# Side-chain swaps in a minibinder against a Nitrospira DUF433 protein

The binder covers a surface of helices and loops on a DUF433 domain-containing protein from Nitrospira sp., where arginines and a glutamate lie among hydrophobic side chains. Every structure and binding outcome described here is computed, not measured.

Target: MTTATSHPYIVSSDNILHGTPIVAGTRTPVRAIAELWKFGVAPEEILVRLPQLTLAQVFDALSYYQDQRSAIDEDIARQRVSADQIHPRLR

Starting binder, 90 residues: SNESKLSEKEAKKLFEKFLKQAKVEEEEFKKASPKEQQSDFNIEREYIIRNALQAGFEDEELLREFLKEVEKAKNLEELEEVIEKFRKKV

The two are predicted to dock like this:
Amino acid sequence: MTTATSHPYIVSSDNILHGTPIVAGTRTPVRAIAELWKFGVAPEEILVRLPQLTLAQVFDALSYYQDQRSAIDEDIARQRVSADQIHPRLR
Amino acid sequence: SNESKLSEKEAKKLFEKFLKQAKVEEEEFKKASPKEQQSDFNIEREYIIRNALQAGFEDEELLREFLKEVEKAKNLEELEEVIEKFRKKV
Repeated sequence: MTTATSHPYIVSSDNILHGTPIVAGTRTPVRAIAELWKFGVAPEEILVRLPQLTLAQVFDALSYYQDQRSAIDEDIARQRVSADQIHPRLR
Repeated sequence: SNESKLSEKEAKKLFEKFLKQAKVEEEEFKKASPKEQQSDFNIEREYIIRNALQAGFEDEELLREFLKEVEKAKNLEELEEVIEKFRKKV
């Protein structure tokens, strides 16, 4: 099931990446775009790295990120290689 | 911040993790159209670059060489070949 969001280019689908918000018509999760931007990659350069996107889609994903910051940050953290994946114990 | 750089042994485990992730994605990759395959590859390549940079390596030359070859990979098969090459190197 695909669920629209308040952002025209962002949807969720239970069958795509476990329902994480994606850019509609692609399989690109918002977390991938947000992570690049947080690392200091400008929106125009994000297009170079993820050329499947348009600039409008990038800005909409970043706008969505600002509205759903904690959820997307948690999604980013779940995808990161962490100390518990290399060192099994957490603090 | 990012003070805990990976030893050679830890870098090998990181490469093993990258290979495991890439193999898990192969199931979805095989089902995808060519356009979707290219998109999935772009996302996976950026994931690998981002995580290696964030982890850091005590052997900075190893990291630089790895990232240089990752950036040249054009598809998932080439990406896996690069990761396997570096896993075996350490």

The binder's second helix makes most of the contacts, while its first lies against the target's V81, I86 and H87. Swaps always refer to the binder. Each mutant is made from and compared with the parent, the best design so far.

1. What does E36Q do, removing the charge from a second-helix residue that rests against target R27? The swap is predicted to be tolerated, and the parent stays. Glutamine keeps the contact, suggesting that it does not depend on a negative charge.

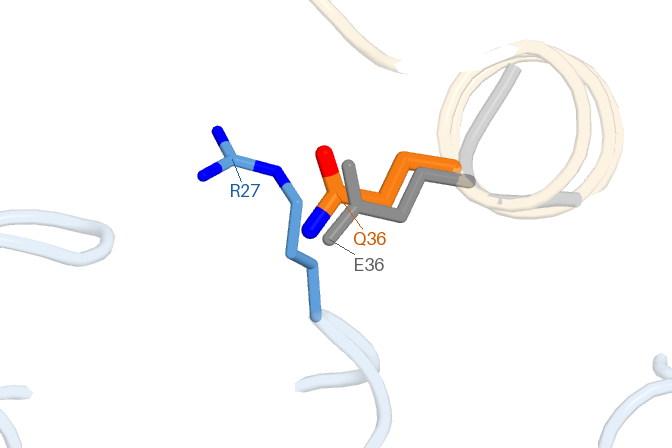
E36Q beside target R27, with the old side chain gray, the new one orange and target residues blue. Each close-up shows one of several predicted models, with close polar atoms joined by dashes; the description keeps to bonds found in a majority of the models.

2. How does N51Y fare, given that binder N51 touches target V81 and hydrogen-bonds to its backbone? Predicted affinity decreases. Tyrosine meets target A83 instead, the binder shifts, and its L14 and Y47 lose their contact with target V81 and backbone bond to target Q79, respectively. The ring is probably too bulky here.

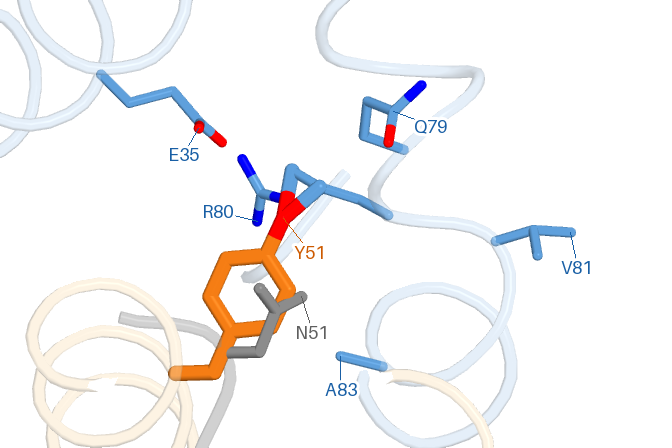
N51Y with target Q79, R80, V81 and A83.

3. What follows from K13S/K17F/S39L/E46I? In the first helix, K13 touches target I86 and K17 grazes V81 and Q85; in the second, S39 meets target Q52 and E46 forms a salt bridge with target R49. The set is predicted to be severely damaging. No reliable binding arrangement emerges. Losing the bridge may contribute, but the four swaps cannot be separated.

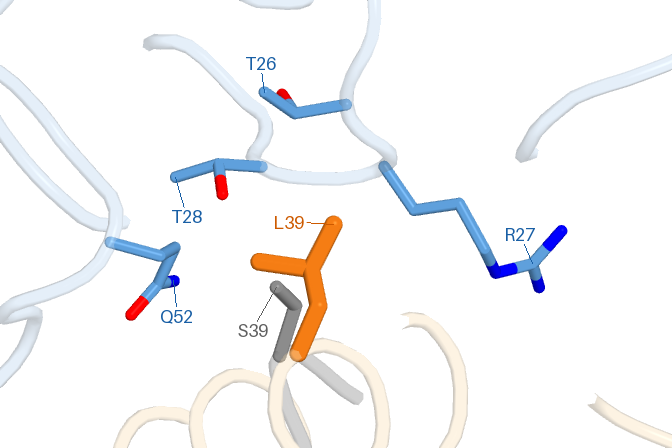
S39L with target T26, R27, T28 and Q52.

4. Consider R45Y/E46W: what happens when aromatics replace binder R45, which bonds to the backbone of target R49, and E46, which pairs with its side chain? Predicted affinity decreases sharply. The binder cannot be placed with confidence, perhaps because both links to that arginine are disturbed.

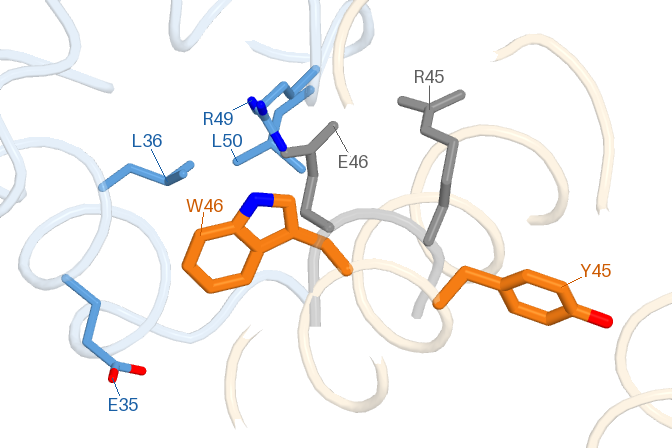
R45Y/E46W near target E35, L36, R49 and L50.

5. And what of R45N/E46K, which puts polar residues at the same two links to target R49? This pair is predicted to destabilize the complex greatly, again leaving the placement uncertain. Lysine would bring a positive charge toward the arginine, a plausible but unisolated cause.

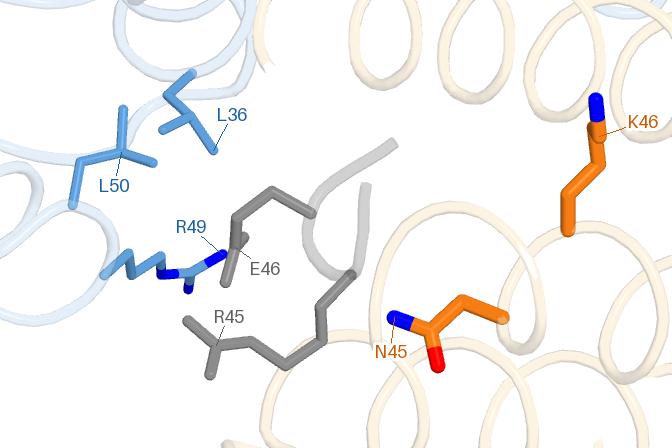
R45N/E46K laid onto the parent's pose, near target L36, R49 and L50.

6. What comes of E36R/N42D/I43V/R50E along the second helix? The first three old residues contact target R27, Q52 and T28 in turn, while R50 lies on target F39 and salt-bridges to E35. The combination is predicted to be highly damaging. No dependable pose results. The two charge reversals could create repulsion with target R27 and E35, though neither is tested alone.

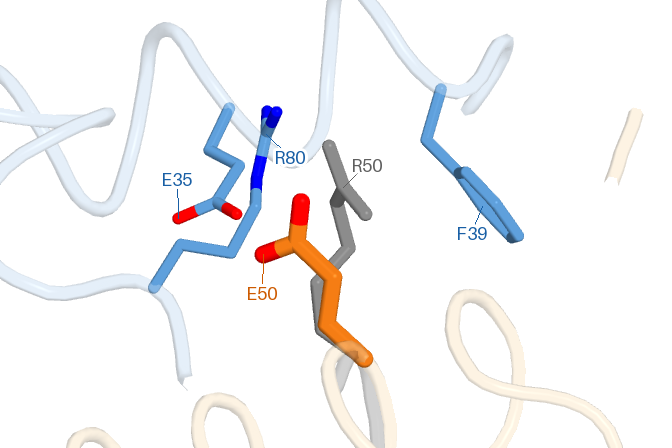
R50E laid onto the parent's pose, near target E35, F39 and R80.

7. What is the effect of Q54A, shortening a residue that lies along target R80 and hydrogen-bonds to it? Predicted affinity is essentially unchanged, so the parent is kept. Alanine only brushes target F39 and R80, and binder N51 loses some contact with target V81. The glutamine's bond apparently adds little.

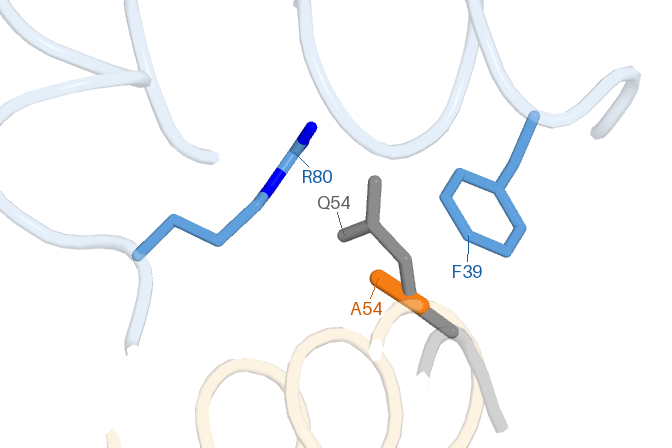
Q54A with target F39 and R80.

8. How does R50L fare, replacing the arginine that touches target F39 and pairs with target E35? It is predicted to stabilize the complex greatly, and this mutant becomes the parent. Leucine nestles against target E35, L36 and F39, and binder S39 gains a hydrogen bond to target Q52. Covering this largely hydrophobic patch is probably worth more than the salt bridge.

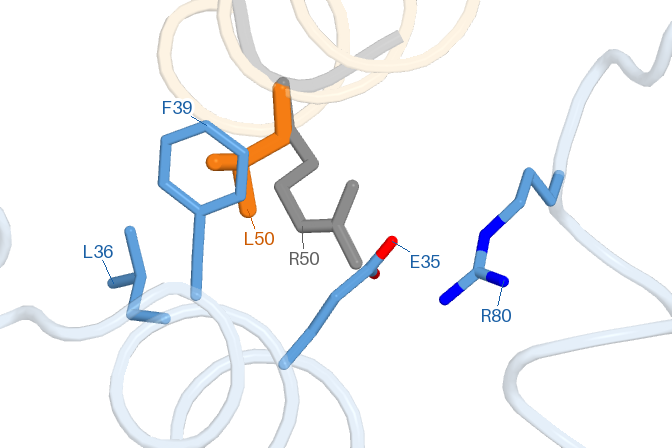
R50L with target E35, L36, F39 and R80.

9. What about E3Y/E46W, which alters a loop residue with no lasting target contact and the salt-bridge partner of target R49? Predicted affinity decreases steeply. Tyrosine stays clear of the target. Tryptophan reaches target L36, F39 and R49, but the binder shifts, pulling its E10 and L14 off their contacts. Added bulk and the missing bridge at 46 are the likelier causes.

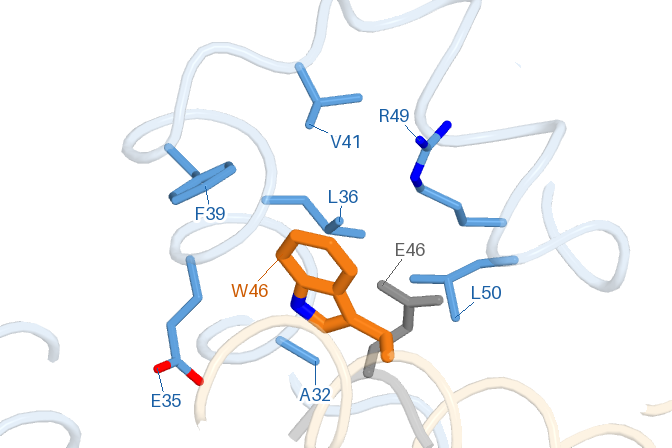
E46W among target residues including L36, F39 and R49.

10. Where does S39E/Y47D lead? Binder S39 hydrogen-bonds to target Q52, and Y47 lies against target Q79, bonding to its backbone. The pair is predicted to be advantageous and is carried forward. E39 touches target T26 and Q52 and bonds to the R27 backbone, while D47 salt-bridges to target R31 despite sitting near the like-charged E35. Either new interaction could account for the gain.

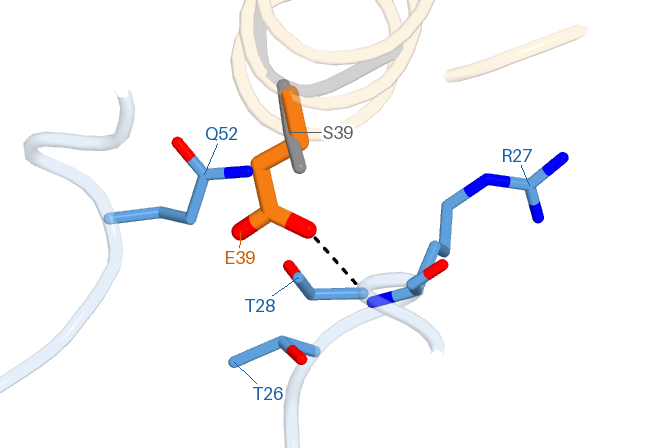
S39E with target T26, R27, T28 and Q52.

11. What happens with L14S, where the first-helix leucine rests on target V81? The swap is predicted to destabilize the complex. Serine merely skims target Q85, and the binder moves, bringing its E58 against target R91. The leucine probably helps seat this helix through hydrophobic contact.

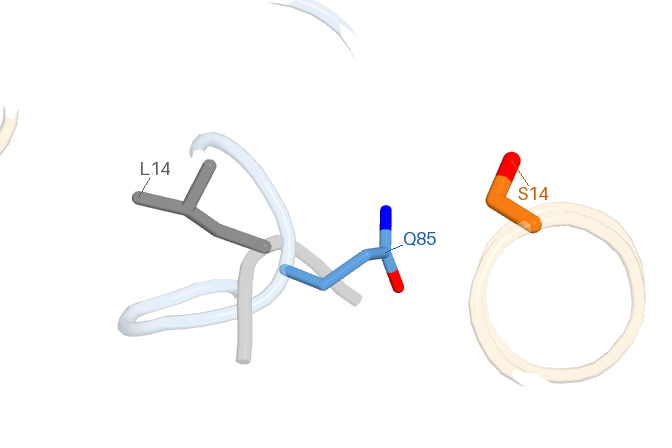
L14S near target Q85, with the old binder laid onto the new pose.

12. How does E39D/N51E compare? Binder E39 spans target T26, R27 and Q52, and N51 bonds to the backbone of target Q79 and V81. Both swaps together are predicted to be tolerated, and the parent stands. D39 contacts target Q52, including a backbone hydrogen bond, and E51 leans on target R80. These contacts may offset those lost.

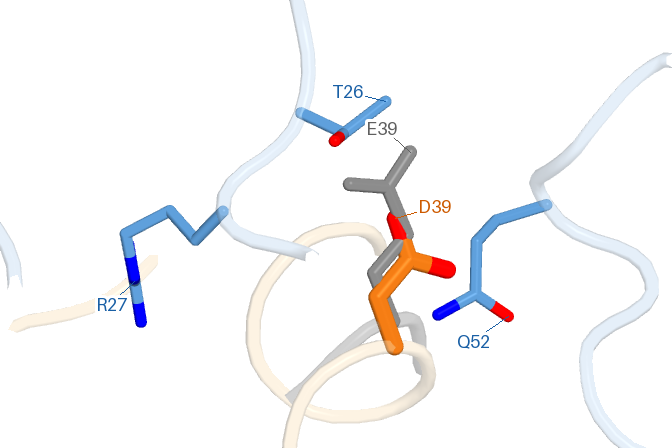
E39D with target T26, R27 and Q52.

13. What results from E36A/E46R, replacing the glutamates that meet target R27 and R49, respectively? The mutant is predicted to be very damaging. Alanine hardly reaches R27. Binder R46 bonds to the backbone of target A32 and pairs with target E35, but approaches the positive target R31; binder E71 now pairs with R49. Repulsion and the loss of the original bridge may matter, as may the shortened residue 36.

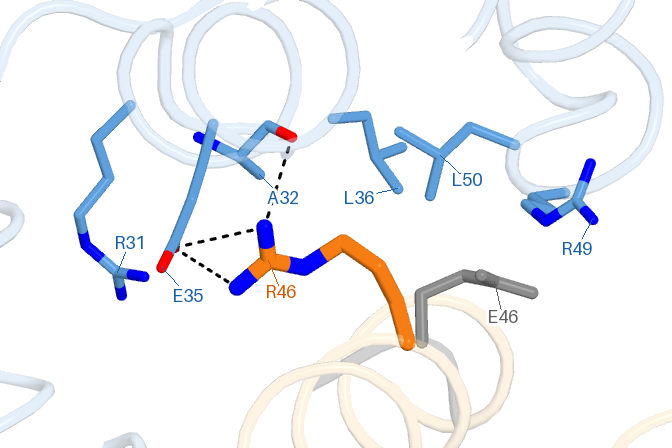
E46R among target R31, A32, E35, L36 and R49.

14. What does K17L/Q54R/A55F/E71D do? Binder K17 grazes target Q85 and Q54 touches target R80, while A55 and the third helix's E71 have no consistent target contact. Predicted affinity increases, making this the new parent. L17 settles on target Q85, F55 covers target V81 and A83, and R54 bonds to the V81 backbone despite the nearby positive R80. D71 makes no steady contact. Elsewhere, binder L14 gains target I86 and D47 bonds to target Q79. Broader hydrophobic coverage is a likely explanation, though no swap can be credited alone.

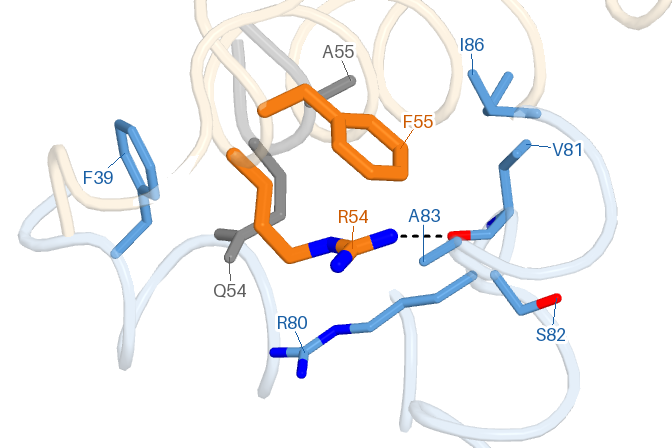
Q54R and A55F near target R80, V81, A83 and I86.

15. What changes with N42F, at an asparagine that hydrogen-bonds to target Q52? Predicted affinity holds about level, and the parent remains. The ring lies against target P51, perhaps making up for the lost bond.

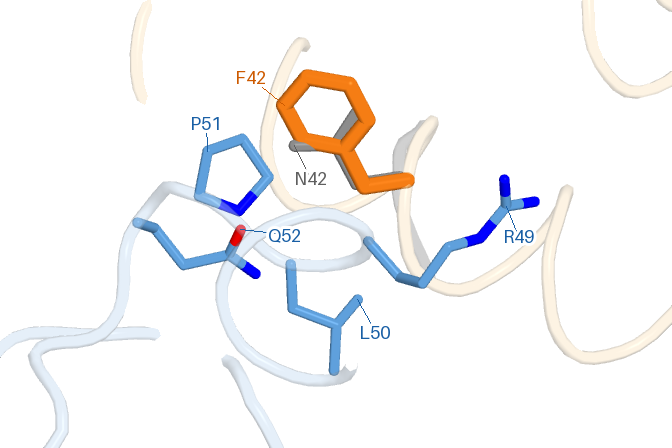
N42F with target R49, L50, P51 and Q52.

16. How does E10Q/E39M/L50N/R54K fare? Binder E10 contacts target I86 and H87, E39 the T26–R27 loop and Q52, L50 the patch at L36 and F39, and R54 both R80 and the V81 backbone. The set is predicted to be damaging. M39 keeps its neighbours, but Q10 loses target I86, N50 loses L36, and K54 loses the backbone bond; binder F55 also leaves target A83. A polar residue at 50 is a reasonable suspect, given mutant 8, but shares the blame with the other swaps.

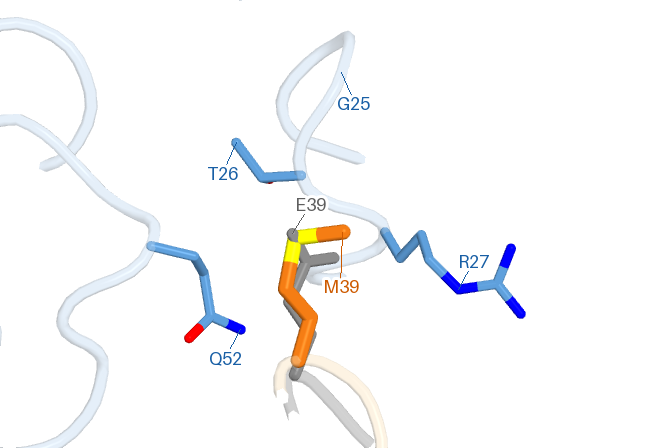
E39M with target G25, T26, R27 and Q52.

17. What does E39P do to the second-helix position that touches target T26 and Q52 and bonds to the R27 backbone? It is predicted to destabilize the complex severely. No trustworthy pose is found. Proline lacks a backbone NH and probably distorts the helix, besides removing the glutamate's contacts.

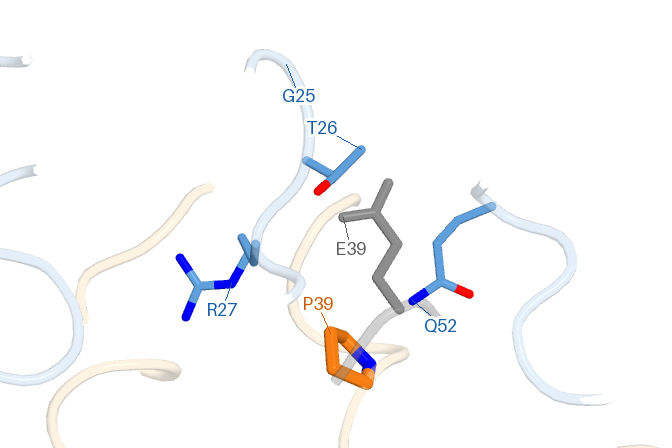
E39P laid onto the parent's pose, near target G25, T26, R27 and Q52.

The best design overall is mutant 14, carrying K17L/S39E/Y47D/R50L/Q54R/A55F/E71D. It has a confidently modelled interface and is predicted to bind far better than the starting binder.

Final binder: SNESKLSEKEAKKLFELFLKQAKVEEEEFKKASPKEQQEDFNIEREDIILNALRFGFEDEELLREFLKEVDKAKNLEELEEVIEKFRKKV

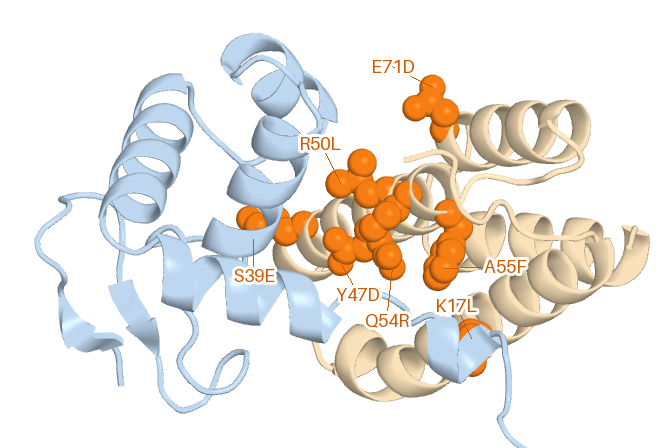
The final complex, with the target pale blue, the binder pale orange and side chains that differ from the start as orange spheres.

The predictions favor hydrophobic cover at two places on this target. Leucine at binder position 50, against target L36 and F39, gives the clearest single gain. Binder L14 holds target V81 and I86, with L17 and F55 extending the covered area, although their benefit is seen only within a group.

Around these patches, the predictions favor acidic partners for the target's arginines: binder D40 for R27, D47 for R31 and E46 for R49. Every mutant that replaces E46 is predicted to be far weaker, though each carries other swaps too. Binder position 39 accommodates glutamate or aspartate beside target Q52, and 51 suits a modest polar side chain, while 36, 42 and 54 allow some variety. The changes to avoid are proline at 39, a bulky ring at 51, a small polar residue at 14 and, probably, a polar residue at 50 or an aromatic or positive one at 46.